The target is a bacterial DUF5615 domain-containing protein.

Target sequence: MAIIERAYQHKEVIITADLDYPRILALTKLDGPGIVLFRGGNYSEREMRDLMQRVLKVVPHQDMPNNIVVIDKARIRRISLPIKAES

Starting minibinder: QRRRAFGKLINFAFDVRGPDGTTYHLGARFERDPDDDLIEAYLYARRAGRGGRAVAVSRRPIERRRRVTTEEFLDLFARAVRLARRLRRELLRR

Folding the sequences together gives this model.
């Protein structure tokens, strides 16, 4: 997907609620771009702000380019990129 | 070795079909200039399909700030979410 390729080349972090982005990274085995993935429903802008604040507090900023950070009201999870190899 | 974690952020990659039948990828982008710690926030729409050329919603940032704290970044993020949702609604209107 062109957005993923551009974000990777420009060292951008994608903030999204679309599960297609982590799925593409799993299939392509790229080590970036970093993703912040919002799960759990339709959040207000205030809720999005609060969740993003939690991500920035918990995840060191130097780790952001090489992780998928999955966030909802309950917890934050991190998946290192690239997503696991077959071996 | 320290590396800048937030070079650029792209907000909300979602597709919306415009009134002319064109599919757009919508989002907000934050650019950080490492030399003077300036963050610029842009609202963008990109035409899906041929060449993937951007259809600029604004050629100027919707917000610019220097010496941005984490709280100021979060405020910019929230504003960008609001504006991107407003843009989505406007593009879906007829």
């Amino acid at each position: 997907m062109a957005i993923i390729e551009r974000a990777y080349q420009h060292k951008e972090v994608i903030i999204t609620a679309d599960l297609d982005y982590p799925r593409i990274l799993a299939l392509t085995k790229l080590d970036g771009p970093g993703i912040v993935l919002f799960r759990g429903g339709n959040y207000s802008e205030r809720e999005m702000r609060d969740l993003m604040q939690r991500v920035l507090k918990v995840v060191p900023h130097q780790d952001m380019p090489n992780n998928i950070v999955v966030i909802d009201k309950a917890r934050i999870r991190r998946i290192s990129l690239p997503i696991k190899a077959e071996s | 070795q320290r590396r800048r974690a937030f070079g650029k952020l792209i907000n909300f990659a979602f597709d919306v079909r415009g009134p002319d039948g064109t599919t757009y990828h919508l989002g907000a982008r934050f650019e950080r200039d490492p030399d003077d710690d300036l963050i610029e926030a842009y609202l963008y729409a990109r035409r899906a399909g041929r060449g993937g050329r951007a259809v600029a919603v604004s050629r100027r940032p919707i917000e610019r700030r220097r010496r941005v704290t984490t709280e100021e970044f979060l405020d910019l993020f929230a504003r960008a979410v609001r504006l991107a949702r407003r843009l989505r609604r406007e593009l879906l209107r007829r």

All structures and binding outcomes here are computed predictions, not measurements.

The first candidate is I10E/F77M/R85K. The binder's strand residue I10 touches target A7 and E12, helical F77 touches target I15, F38, M48, R49 and M52, and helical R85 hydrogen-bonds to the target's Y43 backbone. This form is predicted to grip the target less tightly. The binder shifts, E10 meets target I3, and M77 reaches only the two methionines, while K85 keeps the bond. Reduced hydrophobic contact is a plausible cause.

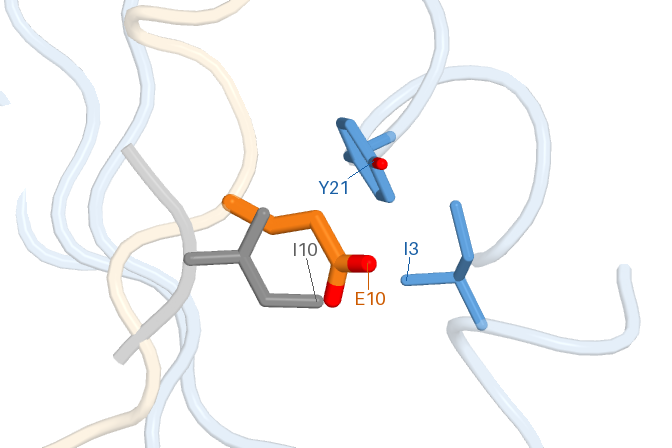
I10E near target I3 and Y21, with the old binder overlaid on the new pose: old side chain gray, new orange, target residues blue. These views use one predicted model apiece and draw its polar contacts as dashes; the discussion ignores those that don't recur across predictions.

R85W alone replaces the arginine bonded to the target's Y43 backbone. The variant is expected to keep its affinity, and the baseline stands. Tryptophan also makes the bond and rests against target Y43 and S44, so positive charge appears unnecessary here.

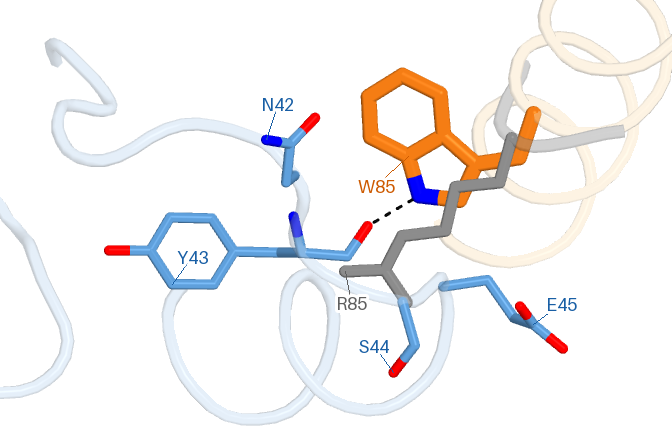
R85W beside target N42, Y43, S44 and E45.

F6H/R82Q/R85K changes the same arginine, a loop phenylalanine touching target L56 and M64, and a helical arginine touching target E45. It yields a predicted binder equivalent to the baseline, which stays. H6 loses its contacts, Q82 still meets E45, and K85 bonds to target N42 as well as Y43. These changes may be individually small or may cancel.

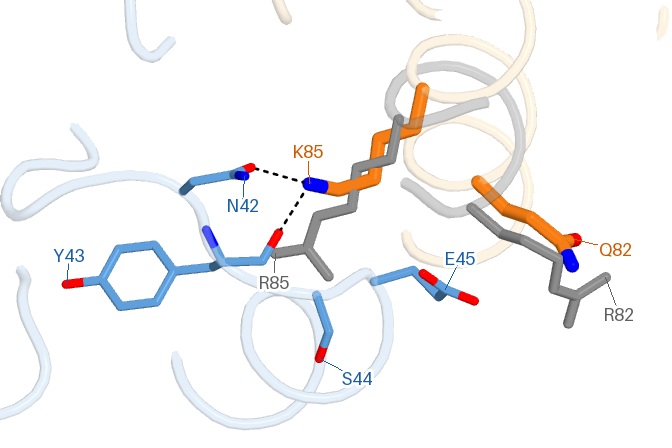
R85K and R82Q near target N42, Y43, S44 and E45.

R46Y alters a residue in the binder's third strand that only grazes target I3. Predicted binding is improved, and this becomes the baseline. Tyrosine also just brushes I3, so its own contacts do not explain the gain. The effect may be indirect, since the first strand resettles, with L9 replacing K8 as backbone partner of target V13.

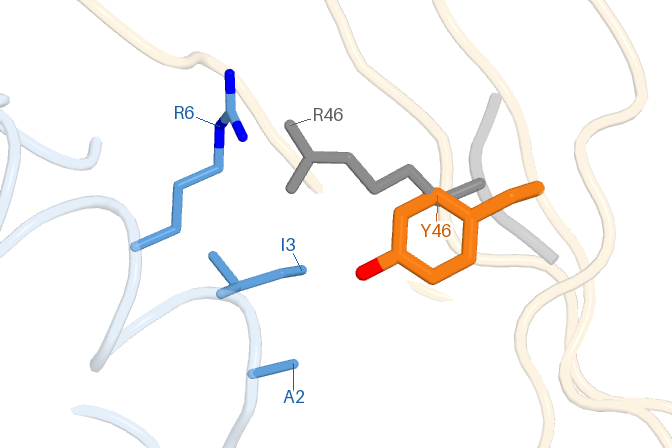
R46Y near target A2, I3 and R6.

In R4L/F12P/A78P, the binder's loop residue R4 starts out skimming target H61, strand residue F12 touches target I15 and M48, and helical A78 touches target E45 and R49. The binder shows a computed loss in affinity. L4 and P12 make no lasting contact, P78 keeps only E45, and backbone bonds to target V13 and I15 disappear as the binder moves. Proline lacks an amide hydrogen and probably disturbs the strand, the helix or both.

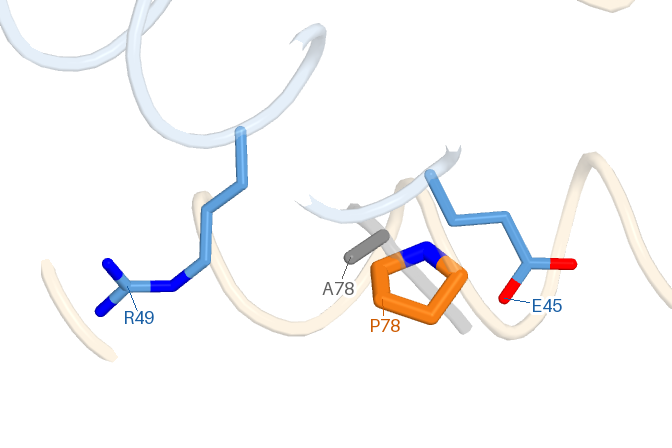
A78P beside target E45 and R49.

R3A/E71R changes a loop arginine with no persistent contact and a helical glutamate that forms a salt bridge with target R49 and a hydrogen bond with target Q53. The prediction is steady binding, and neither mutation is kept. Neither new residue engages the target, suggesting that the glutamate's bonds contribute little, as is common near solvent.

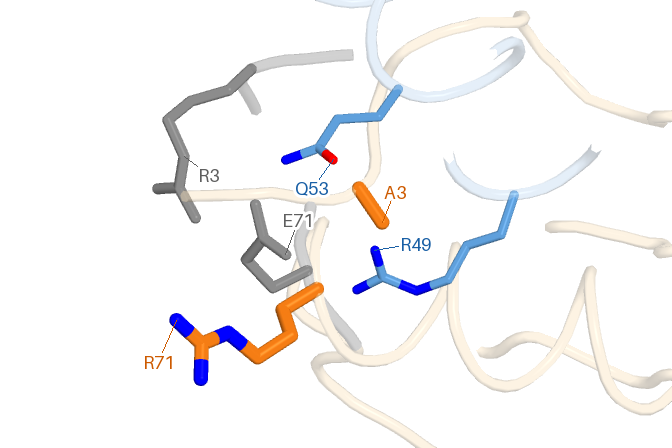
E71R and R3A, shown with target R49 and Q53.

R85A shortens the helical side chain that bonds to the target's Y43 backbone. This form is predicted to hold the target less tightly. Alanine makes no lasting contact. Lysine and tryptophan both retain the bond, so the position seems to need a hydrogen-bond donor with sufficient reach.

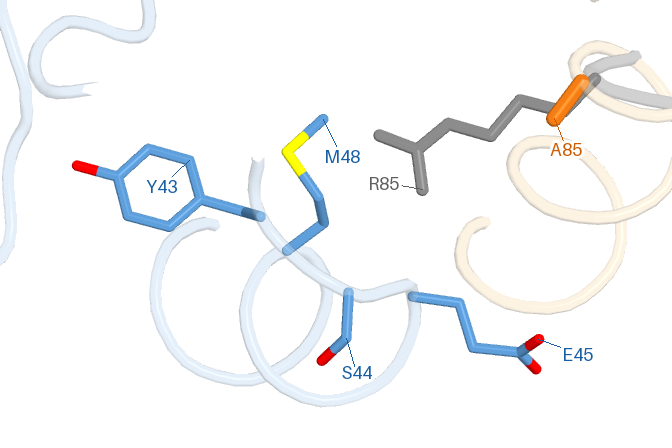
R85A near target Y43, S44, E45 and M48.

L9F/F12H/Y42T changes three strand residues. Binder L9 touches target E12 and pairs with the V13 backbone, F12 touches target I15 and M48, and Y42 has no regular partner. The variant gains predicted affinity and becomes the baseline. In an altered pose, F9 lies against target V13, I15 and M64. H12 bonds through its backbone to target I15 and T16, and both touches and hydrogen-bonds to target Y21, while T42 remains unengaged. Binder K8 and I10 also gain backbone bonds as N11 loses its own. Better strand pairing and hydrophobic contact probably help, though no single mutation can be credited.

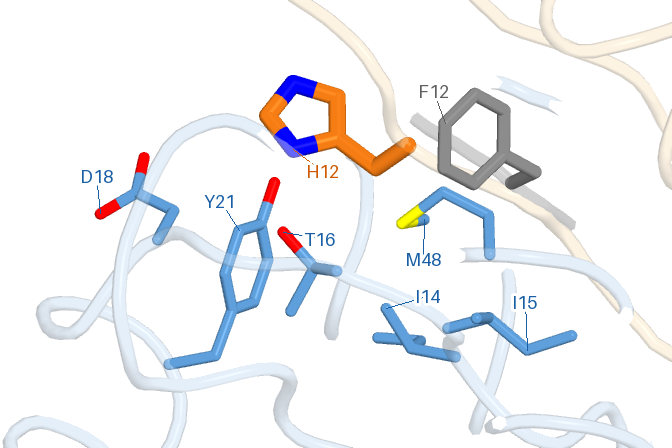
F12H among target I14, I15, T16, D18, Y21 and M48.

H12Q/F77A replaces that histidine, bonded to target I15, T16 and Y21, and the helical phenylalanine touching target I15, M48, R49 and M52. It yields a far looser predicted binder. The complex is too uncertain for contacts to be read. Removing a large ring from the hydrophobic patch is a likely cause, but losing the histidine may matter too.

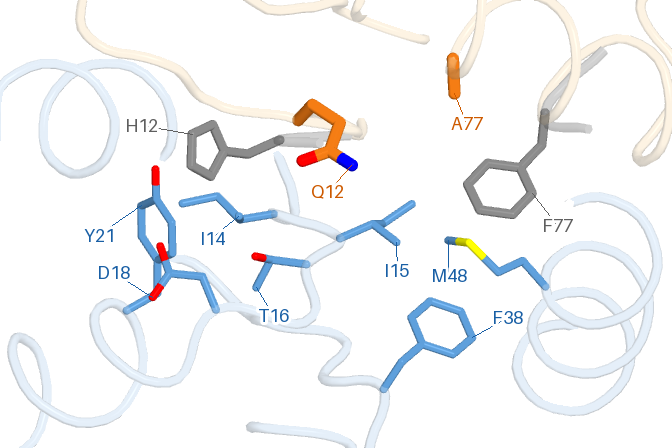
H12Q and F77A with target I15, T16, Y21, F38 and M48.

N11V/H12P/A78H changes the same histidine, its strand neighbor lightly touching target I15, and the helical alanine against target R49. Modelled binding is impaired. The binder repositions, V11 has no stable partner, P12 only rests on target A17, and H78 meets target E45 and R49. The loss of H12's hydrogen bonds is the likeliest explanation, and proline again seems ill suited to this strand.

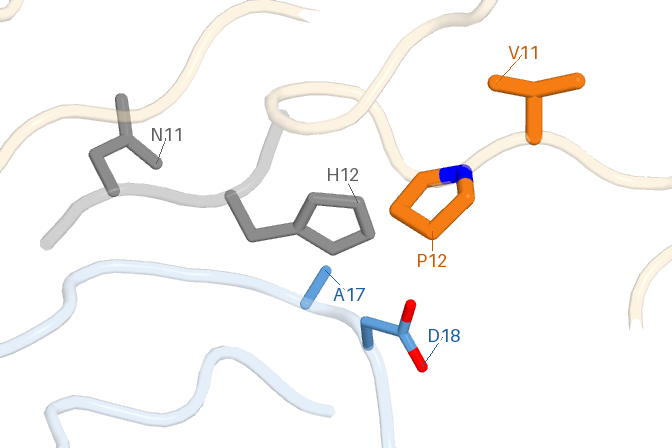
H12P and N11V near target A17 and D18.

Q1D changes the binder's first residue, which has no sustained contact with the target. The binder shows predicted parity with the baseline, which is retained. Aspartate is equally unengaged, so its charge probably lies too far away to matter.

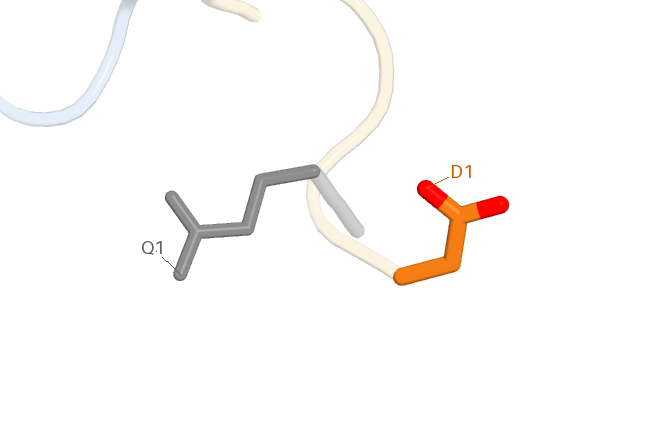
Q1D, with no target residue close enough to draw.

R4L/G27F alters a loop arginine and a glycine in the binder's second strand, neither in regular contact with the target in the baseline. The prediction is tighter binding, and both mutations are carried forward. F27 settles against target I3, while L4 only brushes target L56. Binder I10 also reaches I3, and N11 bonds to the target's I15 backbone. Covering the isoleucine with a ring is the more plausible source of the gain, although the mutations are not separated.

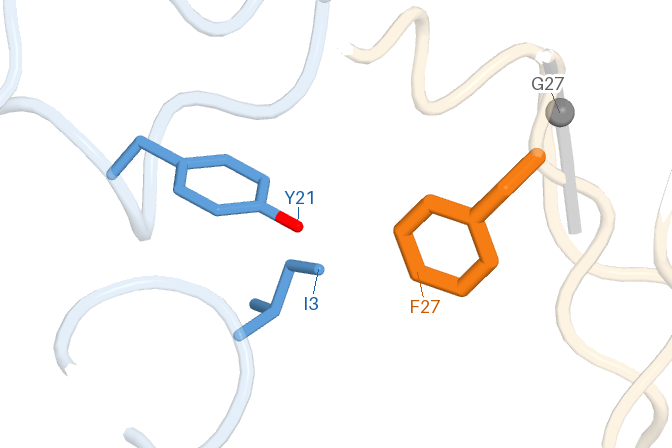
G27F near target I3 and Y21.

F27L/T70S/F77H changes the binder's ring on target I3, a helical threonine on target L56, and the ring on target I15, M48 and M52. This form is predicted to grip far less tightly. L27 and H77 only graze those partners, S70 loses contact, and binder F9 leaves I15. Each replacement is smaller or more polar, so the loss probably reflects poorer coverage of hydrophobic surface.

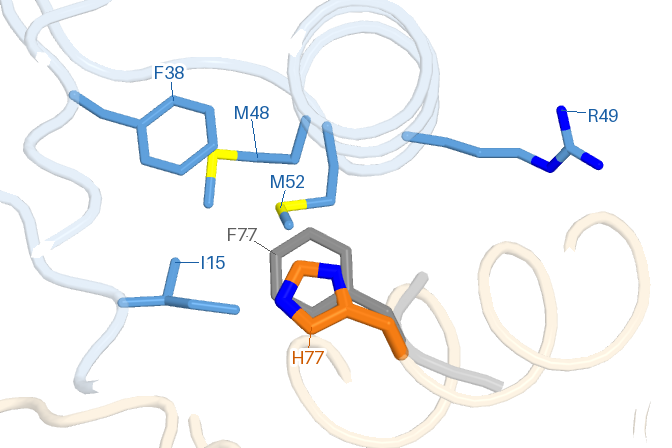
F77H among target I15, F38, M48, R49 and M52.

F73Y adds a hydroxyl to the helical phenylalanine resting against target L56. The variant loses a great deal of predicted affinity. Y73 still touches L56, but binder F9 loses target M64 and N11 loses target I15, while F6 and F77 gain contacts. The hydroxyl may be crowded or buried without a partner, though the contacts alone do not explain so large a drop.

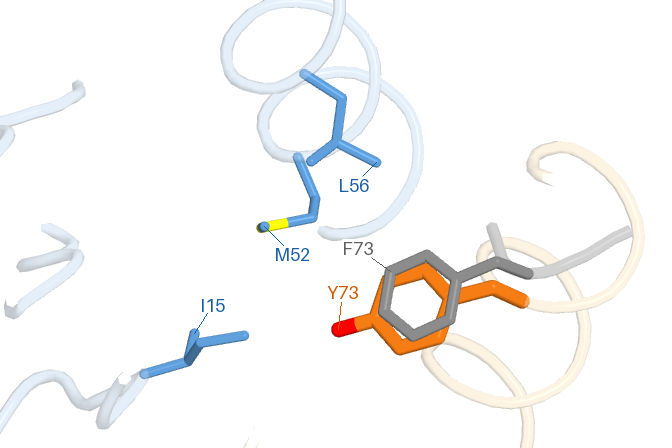
F73Y near target I15, M52 and L56.

N11F replaces the strand asparagine that touches target I15 and bonds to its backbone. It yields a binder expected to match the baseline, so asparagine stays. F11 lies against target I15 and M48, and this hydrophobic contact may offset the lost bond.

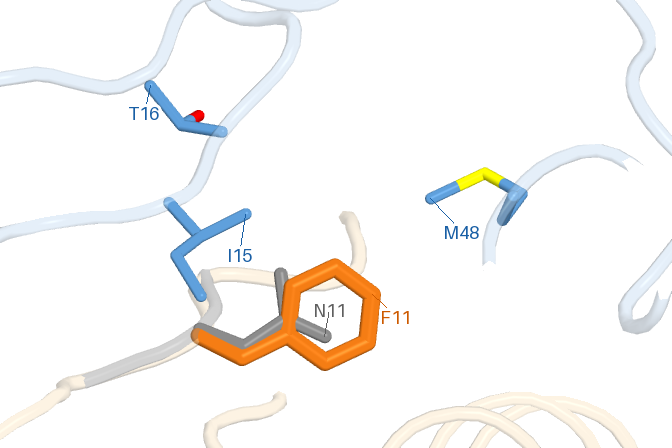
N11F beside target I15, T16 and M48.

K8L replaces a strand lysine that bonds to the target's H10 backbone, touches target E12 and pairs with the V13 backbone. Predicted binding is severely impaired. Leucine keeps the last two contacts but cannot bond to H10. Binder F9 also loses target M52 and M64, and N11 loses its bond to I15. Lysine's amino group probably anchors this end of the strand.

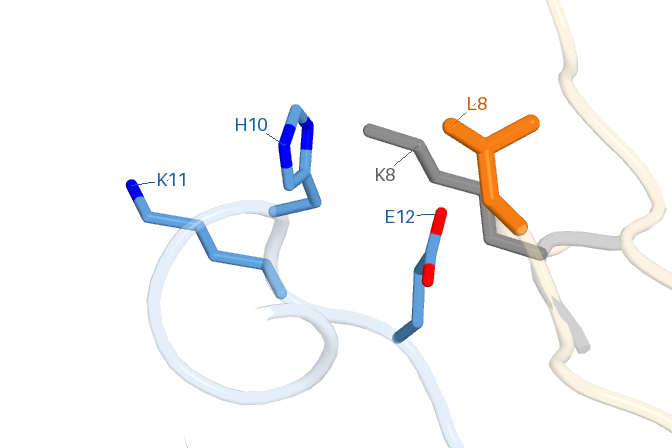
K8L beside target H10, K11 and E12.

The best design carries R4L/L9F/F12H/G27F/Y42T/R46Y. Its modelled interface is confident, and it is predicted to bind far better than the starting design.

Final sequence: QRRLAFGKFINHAFDVRGPDGTTYHLFARFERDPDDDLIEATLYAYRAGRGGRAVAVSRRPIERRRRVTTEEFLDLFARAVRLARRLRRELLRR

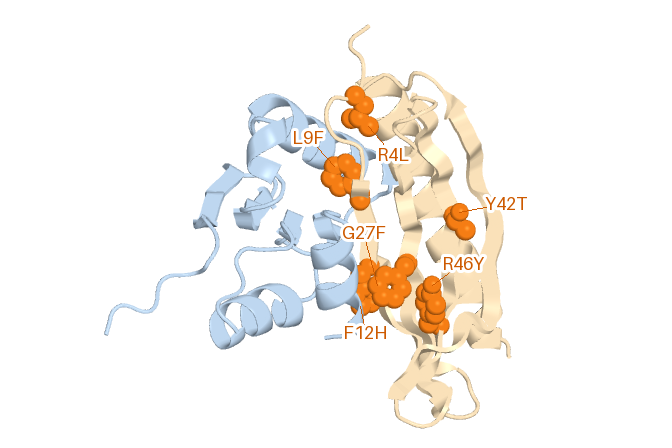
The final complex, with the target pale blue, the binder pale orange and side chains that differ from the start as orange spheres.

The predictions favor a binder that pairs a strand with the target's V13 to T16 and covers the adjoining hydrophobic surface. Along that strand, they favor lysine at binder position 8 for the target's H10 backbone, phenylalanine at 9 for target V13, I15, M52 and M64, and histidine at 12 for target Y21. Position 11 accepts asparagine or phenylalanine. Binder I10 and F27 cover target I3, and tyrosine is preferred to arginine nearby at 46.

On the binder's helix, the favored arrangement has F73 and L74 against target L56, F77 against target I15, M48 and M52, and a long hydrogen-bond donor at 85 for the target's Y43 backbone. Support for positions 9, 10, 12, 27 and 77 comes only from combined mutations, and L74 is never varied. Charge at 1, 3 and 71 seems to matter little. The predictions disfavor leucine at 8, tyrosine at 73 and alanine at 85 and, less certainly, proline in the pairing strand or helix and smaller or more polar replacements for F77.